Interviewer: The target is an Imm45 family immunity protein from Paracidovorax: MTEKINLANHQENLERGCILRCESNVDNQVDAVDLMIIELNINKEREYALLIITGYKAGLIYTILPKESFPSTEEGHVIDIEWLRSNWNKWGYLGFAEKDVYVIKNA

The starting antibody Fv, numbered sequentially along each chain, is: VH: QVQLVQSGAEVKKPGASVKVSCKASGYISSRYYINWVRQAPRQGLEWMGMINPSNGGMRYAQKFKDRVTMTRDTSTSTVYMELSSLRSEDTAVYYCARTYNDGFYFAGWYWGQGTLVTVSS VL: DIVMTQTPLSLSVTPGQPASISCRSSESLESYFRPTNLYWYLHKPGQPPQLLIYLVSNRESGVPDRFSGSGSGTDFTLKISRVEAEDVGVYYCMQATQFPLTFGGGTKVEIK

Designer: Every structure and effect on binding here is computed, not measured.

Interviewer: Does the heavy Gly57→Ser + light Phe33→Gly variant bind more tightly than the start?

Designer: Yes, it is predicted to, and it becomes the working design. In CDR-H2, heavy Ser57 hydrogen-bonds to target Asp100, which glycine only grazed. In CDR-L1, light Phe33's packing against target Ile61 and Ile64 disappears, but light Tyr32 gains contact with target Ile61 and Thr63. Neither mutation can be credited alone.

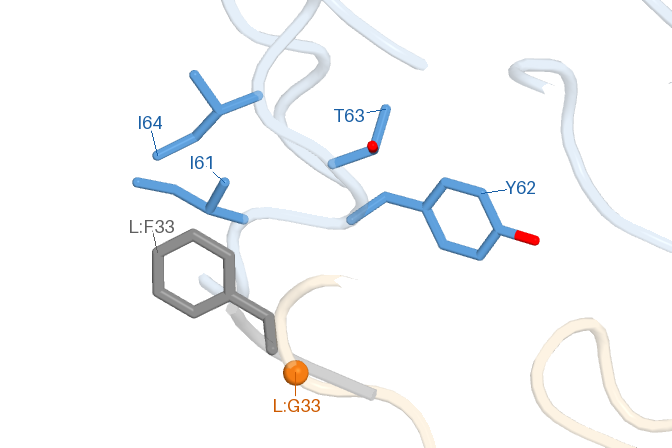
Light Phe33→Gly beside target Ile61 to Ile64, with the old side chain gray, the new orange and target residues blue. In every panel, a dashed line is a polar contact in that particular model; some don't hold up in repeat predictions, and the text doesn't count them.

Interviewer: What is the impact of heavy Asn101→Leu?

Designer: Predicted binding strength is about the same, so asparagine stays. Leucine extends this CDR-H3 position's contact from target Leu94 to Gly95, but light-chain contacts with target Thr63 and Asn89 lapse, perhaps offsetting that.

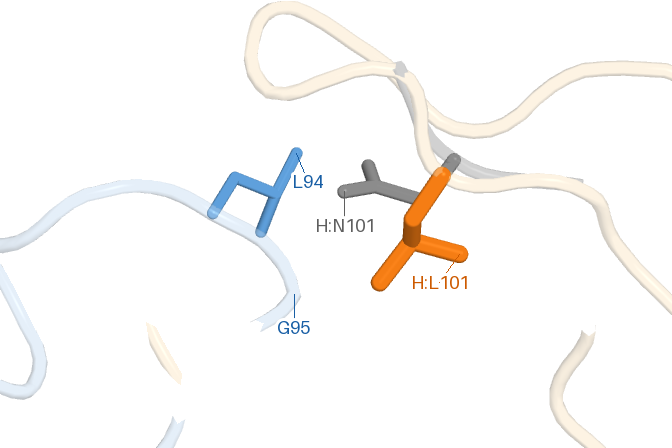
Heavy Asn101→Leu beside target Leu94 and Gly95.

Interviewer: Is heavy Tyr105→Ala a gain or a loss?

Designer: A wash in the prediction, and it is not kept. Either residue only brushes target Leu94, so this CDR-H3 ring seems dispensable. Heavy Asp102's bonds to target Lys57 and Tyr93 also disappear, at no evident cost.

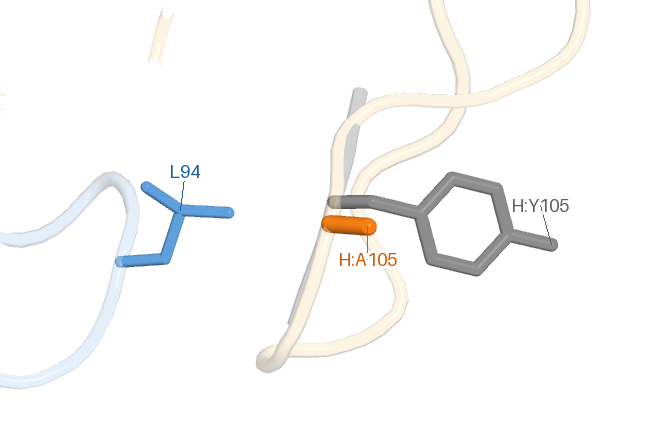
Heavy Tyr105→Ala beside target Leu94.

Interviewer: Does heavy Asp102→Phe + heavy Tyr105→Val tighten binding?

Designer: No; predicted binding is far weaker, and the pair is dropped. Heavy Asp102 had a salt bridge to target Lys57 and a backbone hydrogen bond to target Tyr93. The variant cannot be placed reliably, so its contacts are unknown. A bulky, uncharged ring may suit that lysine poorly, but this step does not isolate it.

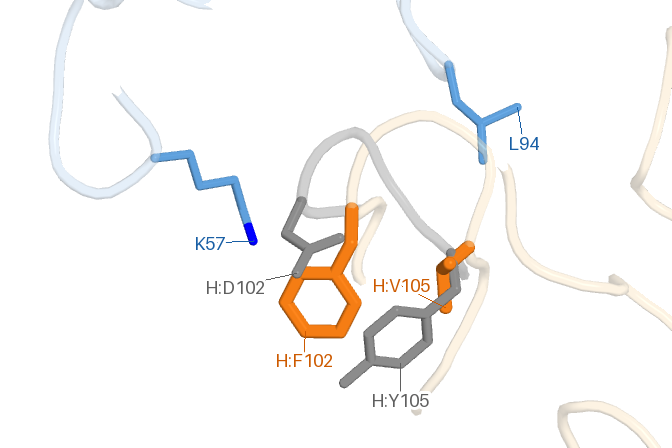
Heavy Asp102→Phe + heavy Tyr105→Val, laid onto the earlier design's pose, beside target Lys57 and Leu94.

Interviewer: How does heavy Phe104→Gly affect binding?

Designer: Computed binding strength falls sharply, so phenylalanine stays. Its ring reaches from CDR-H3 to target Ile52, Lys57 and Tyr62. Glycine has no side chain to cover that largely nonpolar patch, which may be why no convincing bound arrangement emerges.

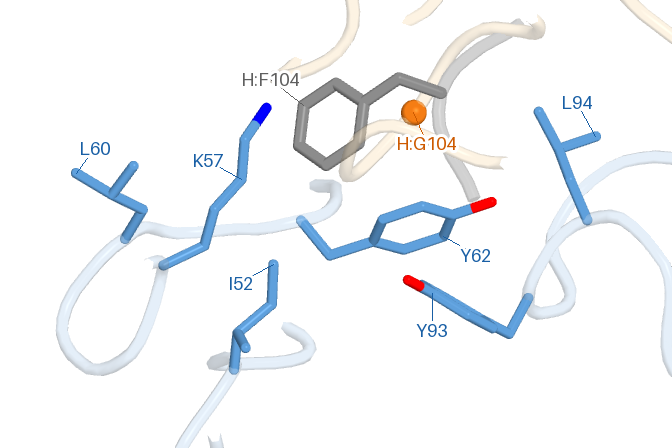
Heavy Phe104→Gly among target Ile52, Lys57 and Tyr62.

Interviewer: Would you call light Tyr32→His a gain or a loss?

Designer: Neither, as modelled, and the working design stands. Tyrosine lies against target Ile61, Thr63 and Ile64. Histidine keeps the last contact and makes a backbone hydrogen bond to target Thr63, apparently an even trade of packing for polar contact.

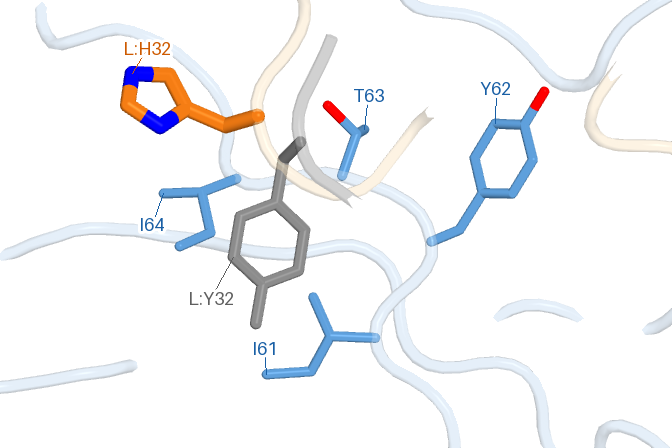
Light Tyr32→His beside target Ile61 to Ile64.

Interviewer: Does the heavy Tyr105→Val + light Gln98→Tyr variant bind more tightly?

Designer: No; binding is predicted to weaken, so neither is kept. Heavy Val105 still only skims target Leu94, and light Tyr98, in CDR-L3, rests against target Lys90 as glutamine did. Light Tyr32 loses contact with target Thr63, but these small shifts do not explain the decline.

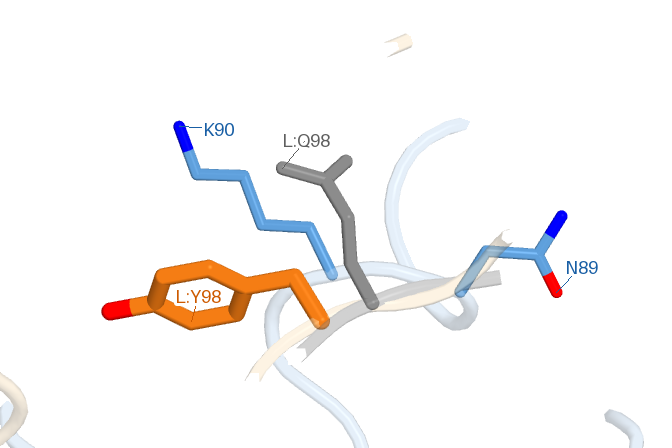
Light Gln98→Tyr beside target Asn89 and Lys90.

Interviewer: What does heavy Met58→Ala do to binding strength?

Designer: It increases in the prediction, and alanine joins the working design. This CDR-H2 position hydrogen-bonds to target Lys99 through its backbone either way. Heavy Ser30 gains contact with target Ser24 while heavy Asn55 loses it, and some light-chain packing goes. A smaller side chain may let the loops settle differently, though the cause is unclear.

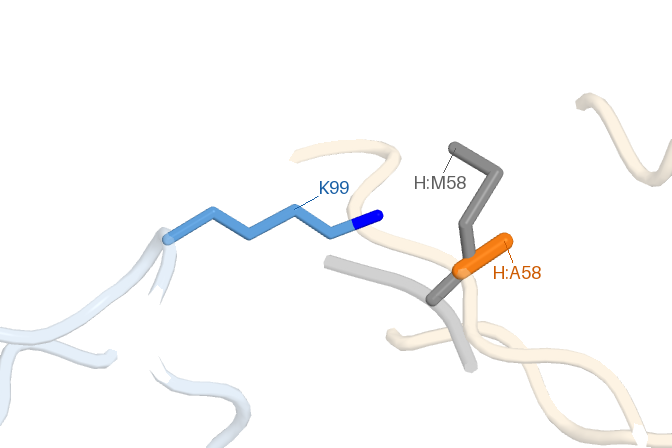
Heavy Met58→Ala beside target Lys99.

Interviewer: Is heavy Phe104→Ile a gain or a loss?

Designer: A large predicted loss, so it is set aside. The variant has no dependable bound position. Isoleucine is hydrophobic too, which suggests that target Ile52, Lys57 and Tyr62 need the reach or flat face of a ring.

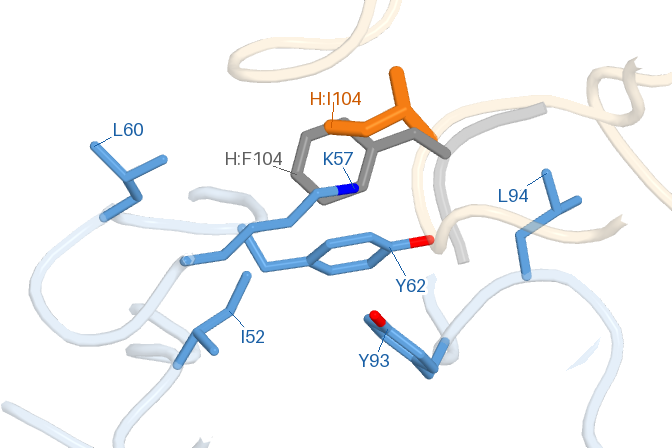
Heavy Phe104→Ile among target Ile52, Lys57 and Tyr62.

Interviewer: Is binding tighter with heavy Phe104→Ile + heavy Tyr105→Lys?

Designer: No; it is computed to be far weaker, and both are discarded. Again the complex cannot be modelled with confidence. Isoleucine alone already does this, and adding lysine at a position that scarcely met target Leu94 brings no rescue.

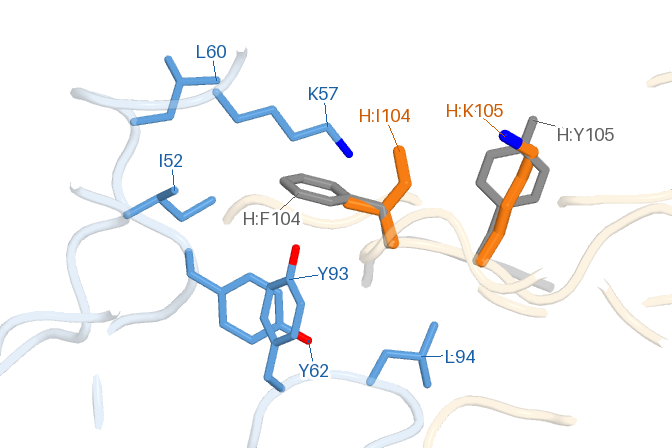
Heavy Phe104→Ile + heavy Tyr105→Lys near target Ile52, Lys57, Tyr62 and Leu94.

Interviewer: What is the effect of heavy Ser30→Leu?

Designer: Expected binding strength is essentially unaffected, so serine stays. In CDR-H1, it hydrogen-bonds to target Ser24 and Asp31. Leucine gives up those bonds but spreads onto target Gln29 and Val30, so broader packing seems to balance the loss.

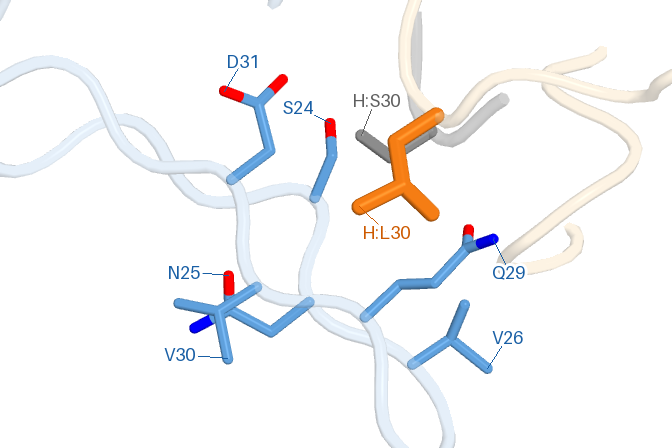
Heavy Ser30→Leu beside target Ser24, Val26, Gln29, Val30 and Asp31.

Interviewer: And heavy Ser30→Ile + light Phe99→Trp, gain or loss?

Designer: A predicted loss, and neither carries forward. Heavy Ile30 touches target Ser24, Gln29 and Asp31 without serine's hydrogen bonds. In CDR-L3, light Trp99 keeps the backbone bond to target Asn89, but both this position and heavy Met50 lose contact with target Gly95. Either the branched isoleucine or the larger ring could be responsible.

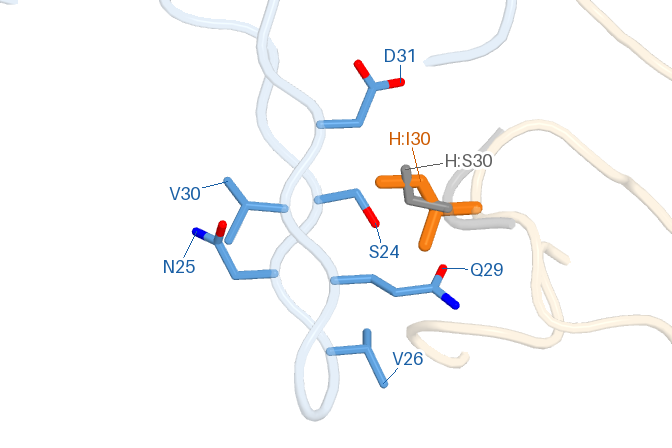
Heavy Ser30→Ile beside target Ser24, Val26, Gln29 and Asp31.

Interviewer: Does the light Tyr32→Glu variant bind more tightly than the working design?

Designer: Yes, by prediction, and it is adopted. Glutamate gives up tyrosine's contact with target Ile61, still touches Ile64, and makes backbone hydrogen bonds to the target strand at Thr63 and Ile64. Elsewhere, heavy Ser57 bonds to target Lys99, and heavy Asn101 to the backbone of target Leu94. The new charge lies near target Glu47, which should repel it, so the benefit more plausibly comes from the added bonds.

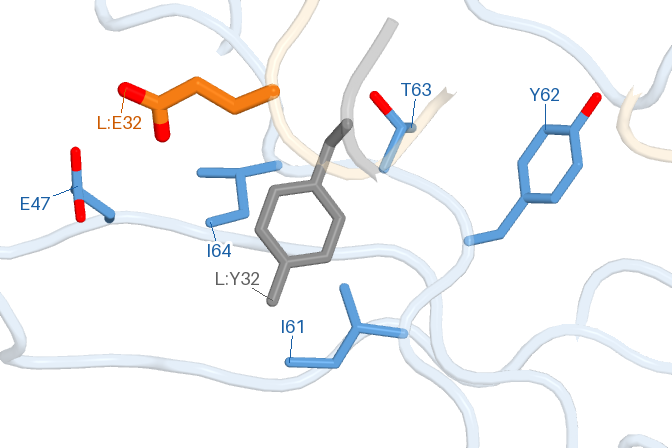
Light Tyr32→Glu beside target Glu47 and Ile61 to Ile64.

Interviewer: What is the impact of heavy Phe104→Glu + light Thr97→Tyr?

Designer: Modelled binding strength drops steeply, and the pair is rejected. Heavy Glu104 loses the ring's packing and hardly reaches target Lys57, while heavy Gly103 loses its backbone bond to target Tyr62. Light Tyr97, in CDR-L3, meets target Lys90 as threonine did. Earlier steps make the missing phenylalanine the likely cause, though tyrosine may contribute.

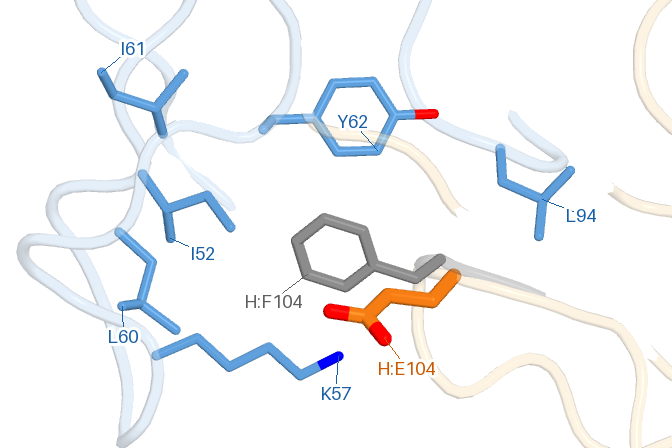
Heavy Phe104→Glu among target Ile52, Lys57, Tyr62 and Leu94.

Interviewer: On the present working design, is heavy Asn101→Leu a gain or a loss?

Designer: A large computed loss, so asparagine remains. It now hydrogen-bonds to the backbone of target Leu94, which leucine's side chain can touch but cannot bond to. That bond was absent when the same mutation was neutral, which may explain the difference: a position's value can depend on the rest of the design.

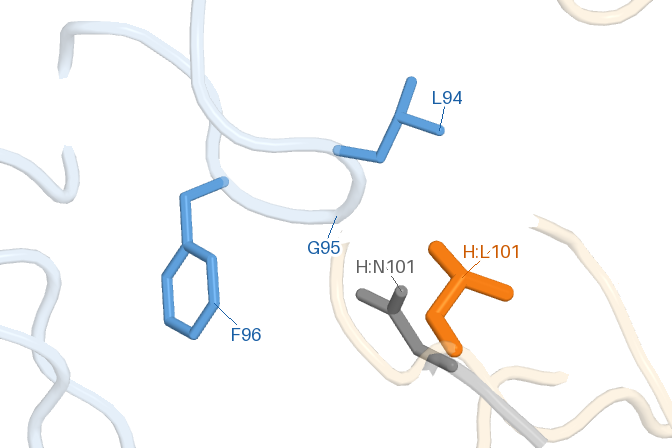
Heavy Asn101→Leu beside target Leu94, Gly95 and Phe96.

Interviewer: Does light Ser31→Leu + light Phe99→His give tighter binding?

Designer: Yes, tighter binding is predicted, and both enter the working design. Light Leu31 covers target Lys90 as well as Trp91, which serine already touched, plausibly suiting their nonpolar surfaces. Light His99 preserves the packing and backbone bond with target Asn89. Light Glu27 also gains a salt bridge to target Lys90, and light Arg34 a bond to the backbone of target Trp91. The two mutations' shares cannot be separated.

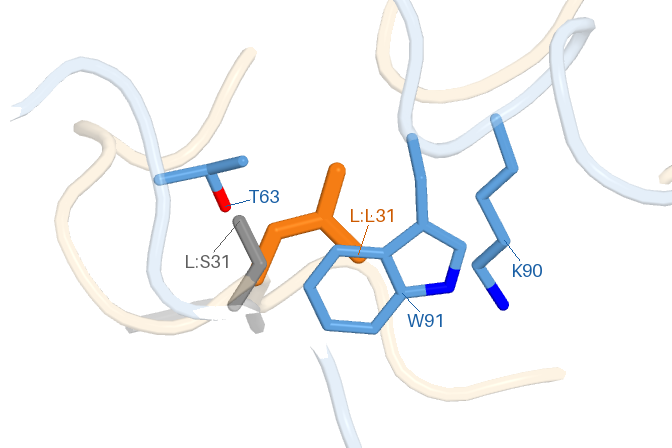
Light Ser31→Leu beside target Thr63, Lys90 and Trp91.

Interviewer: How does light Thr97→Trp change binding strength?

Designer: It decreases greatly in the prediction, so threonine stays. Threonine sits against target Lys90, whereas tryptophan makes only glancing contact. Light Glu32 loses its backbone bond to target Ile64, and light Arg34 its bonds to target Tyr62 and Gly92. The bulky ring may be displacing neighbouring CDR-L1.

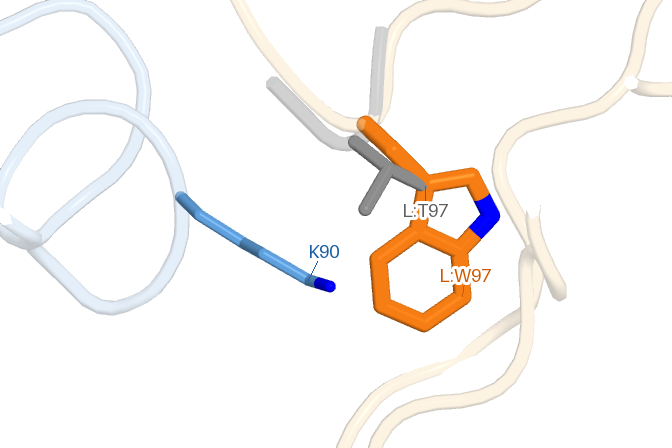
Light Thr97→Trp beside target Lys90.

Interviewer: Is light Gln98→Glu a gain or a loss?

Designer: Seemingly neither, as computed, and glutamine is retained. Glutamate keeps the contact with target Lys90 and adds one with Asn89, but forms no salt bridge. A nearby opposite charge is evidently not enough here.

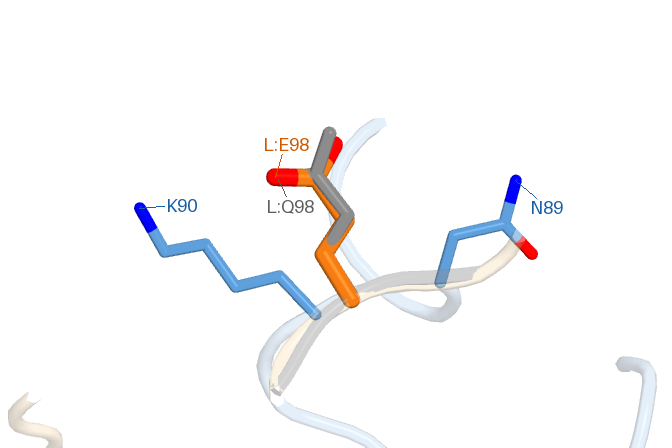
Light Gln98→Glu beside target Asn89 and Lys90.

Interviewer: Which design ranks best overall?

Designer: The one carrying heavy Gly57→Ser + heavy Met58→Ala + light Ser31→Leu + light Tyr32→Glu + light Phe33→Gly + light Phe99→His. It is predicted to bind far better than the start, with a confidently modelled interface.

Its sequence is: VH: QVQLVQSGAEVKKPGASVKVSCKASGYISSRYYINWVRQAPRQGLEWMGMINPSNGSARYAQKFKDRVTMTRDTSTSTVYMELSSLRSEDTAVYYCARTYNDGFYFAGWYWGQGTLVTVSS VL: DIVMTQTPLSLSVTPGQPASISCRSSESLELEGRPTNLYWYLHKPGQPPQLLIYLVSNRESGVPDRFSGSGSGTDFTLKISRVEAEDVGVYYCMQATQHPLTFGGGTKVEIK

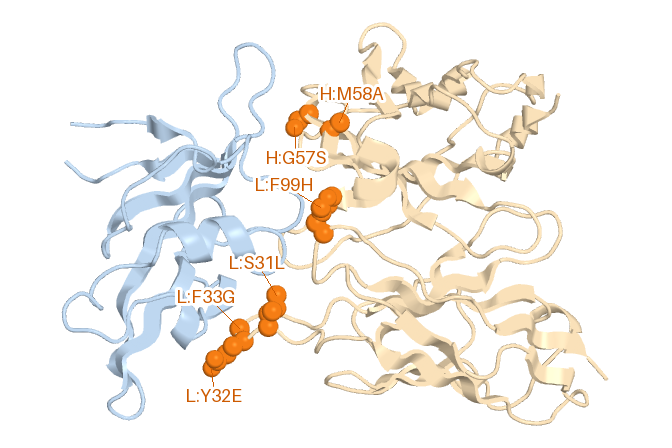
The whole final complex, with the target pale blue, the binder pale orange and side chains that differ from the start as orange spheres.

Interviewer: What does this target want from a binder?

Designer: In CDR-H3, the predictions favor an aromatic ring, heavy Phe104, against target Ile52, Lys57 and Tyr62, and an amide, heavy Asn101, bonding to the backbone of target Leu94. Heavy Asp102 pairs with target Lys57, though the need for that salt bridge is less certain. In CDR-H2 they favor small residues: heavy Ala58, and heavy Ser57 bonding to target Lys99 and Asp100.

On the light chain, they favor Glu32 making backbone bonds along target Thr63 and Ile64. The target loop from Asn89 to Gly92 is held by light-chain residues: acidic Glu27, nonpolar Leu31, hydrogen-bonding Arg34, compact Thr97 and the backbone of His99. Heavy Ser57 and light Leu31, Gly33 and His99 are supported only as members of pairs.

The predictions argue against replacing heavy Phe104, making heavy Asn101 nonpolar once its bond has formed, or putting a large ring at light position 97. Extra packing at heavy position 30 and a negative charge at light position 98 bring no expected gain.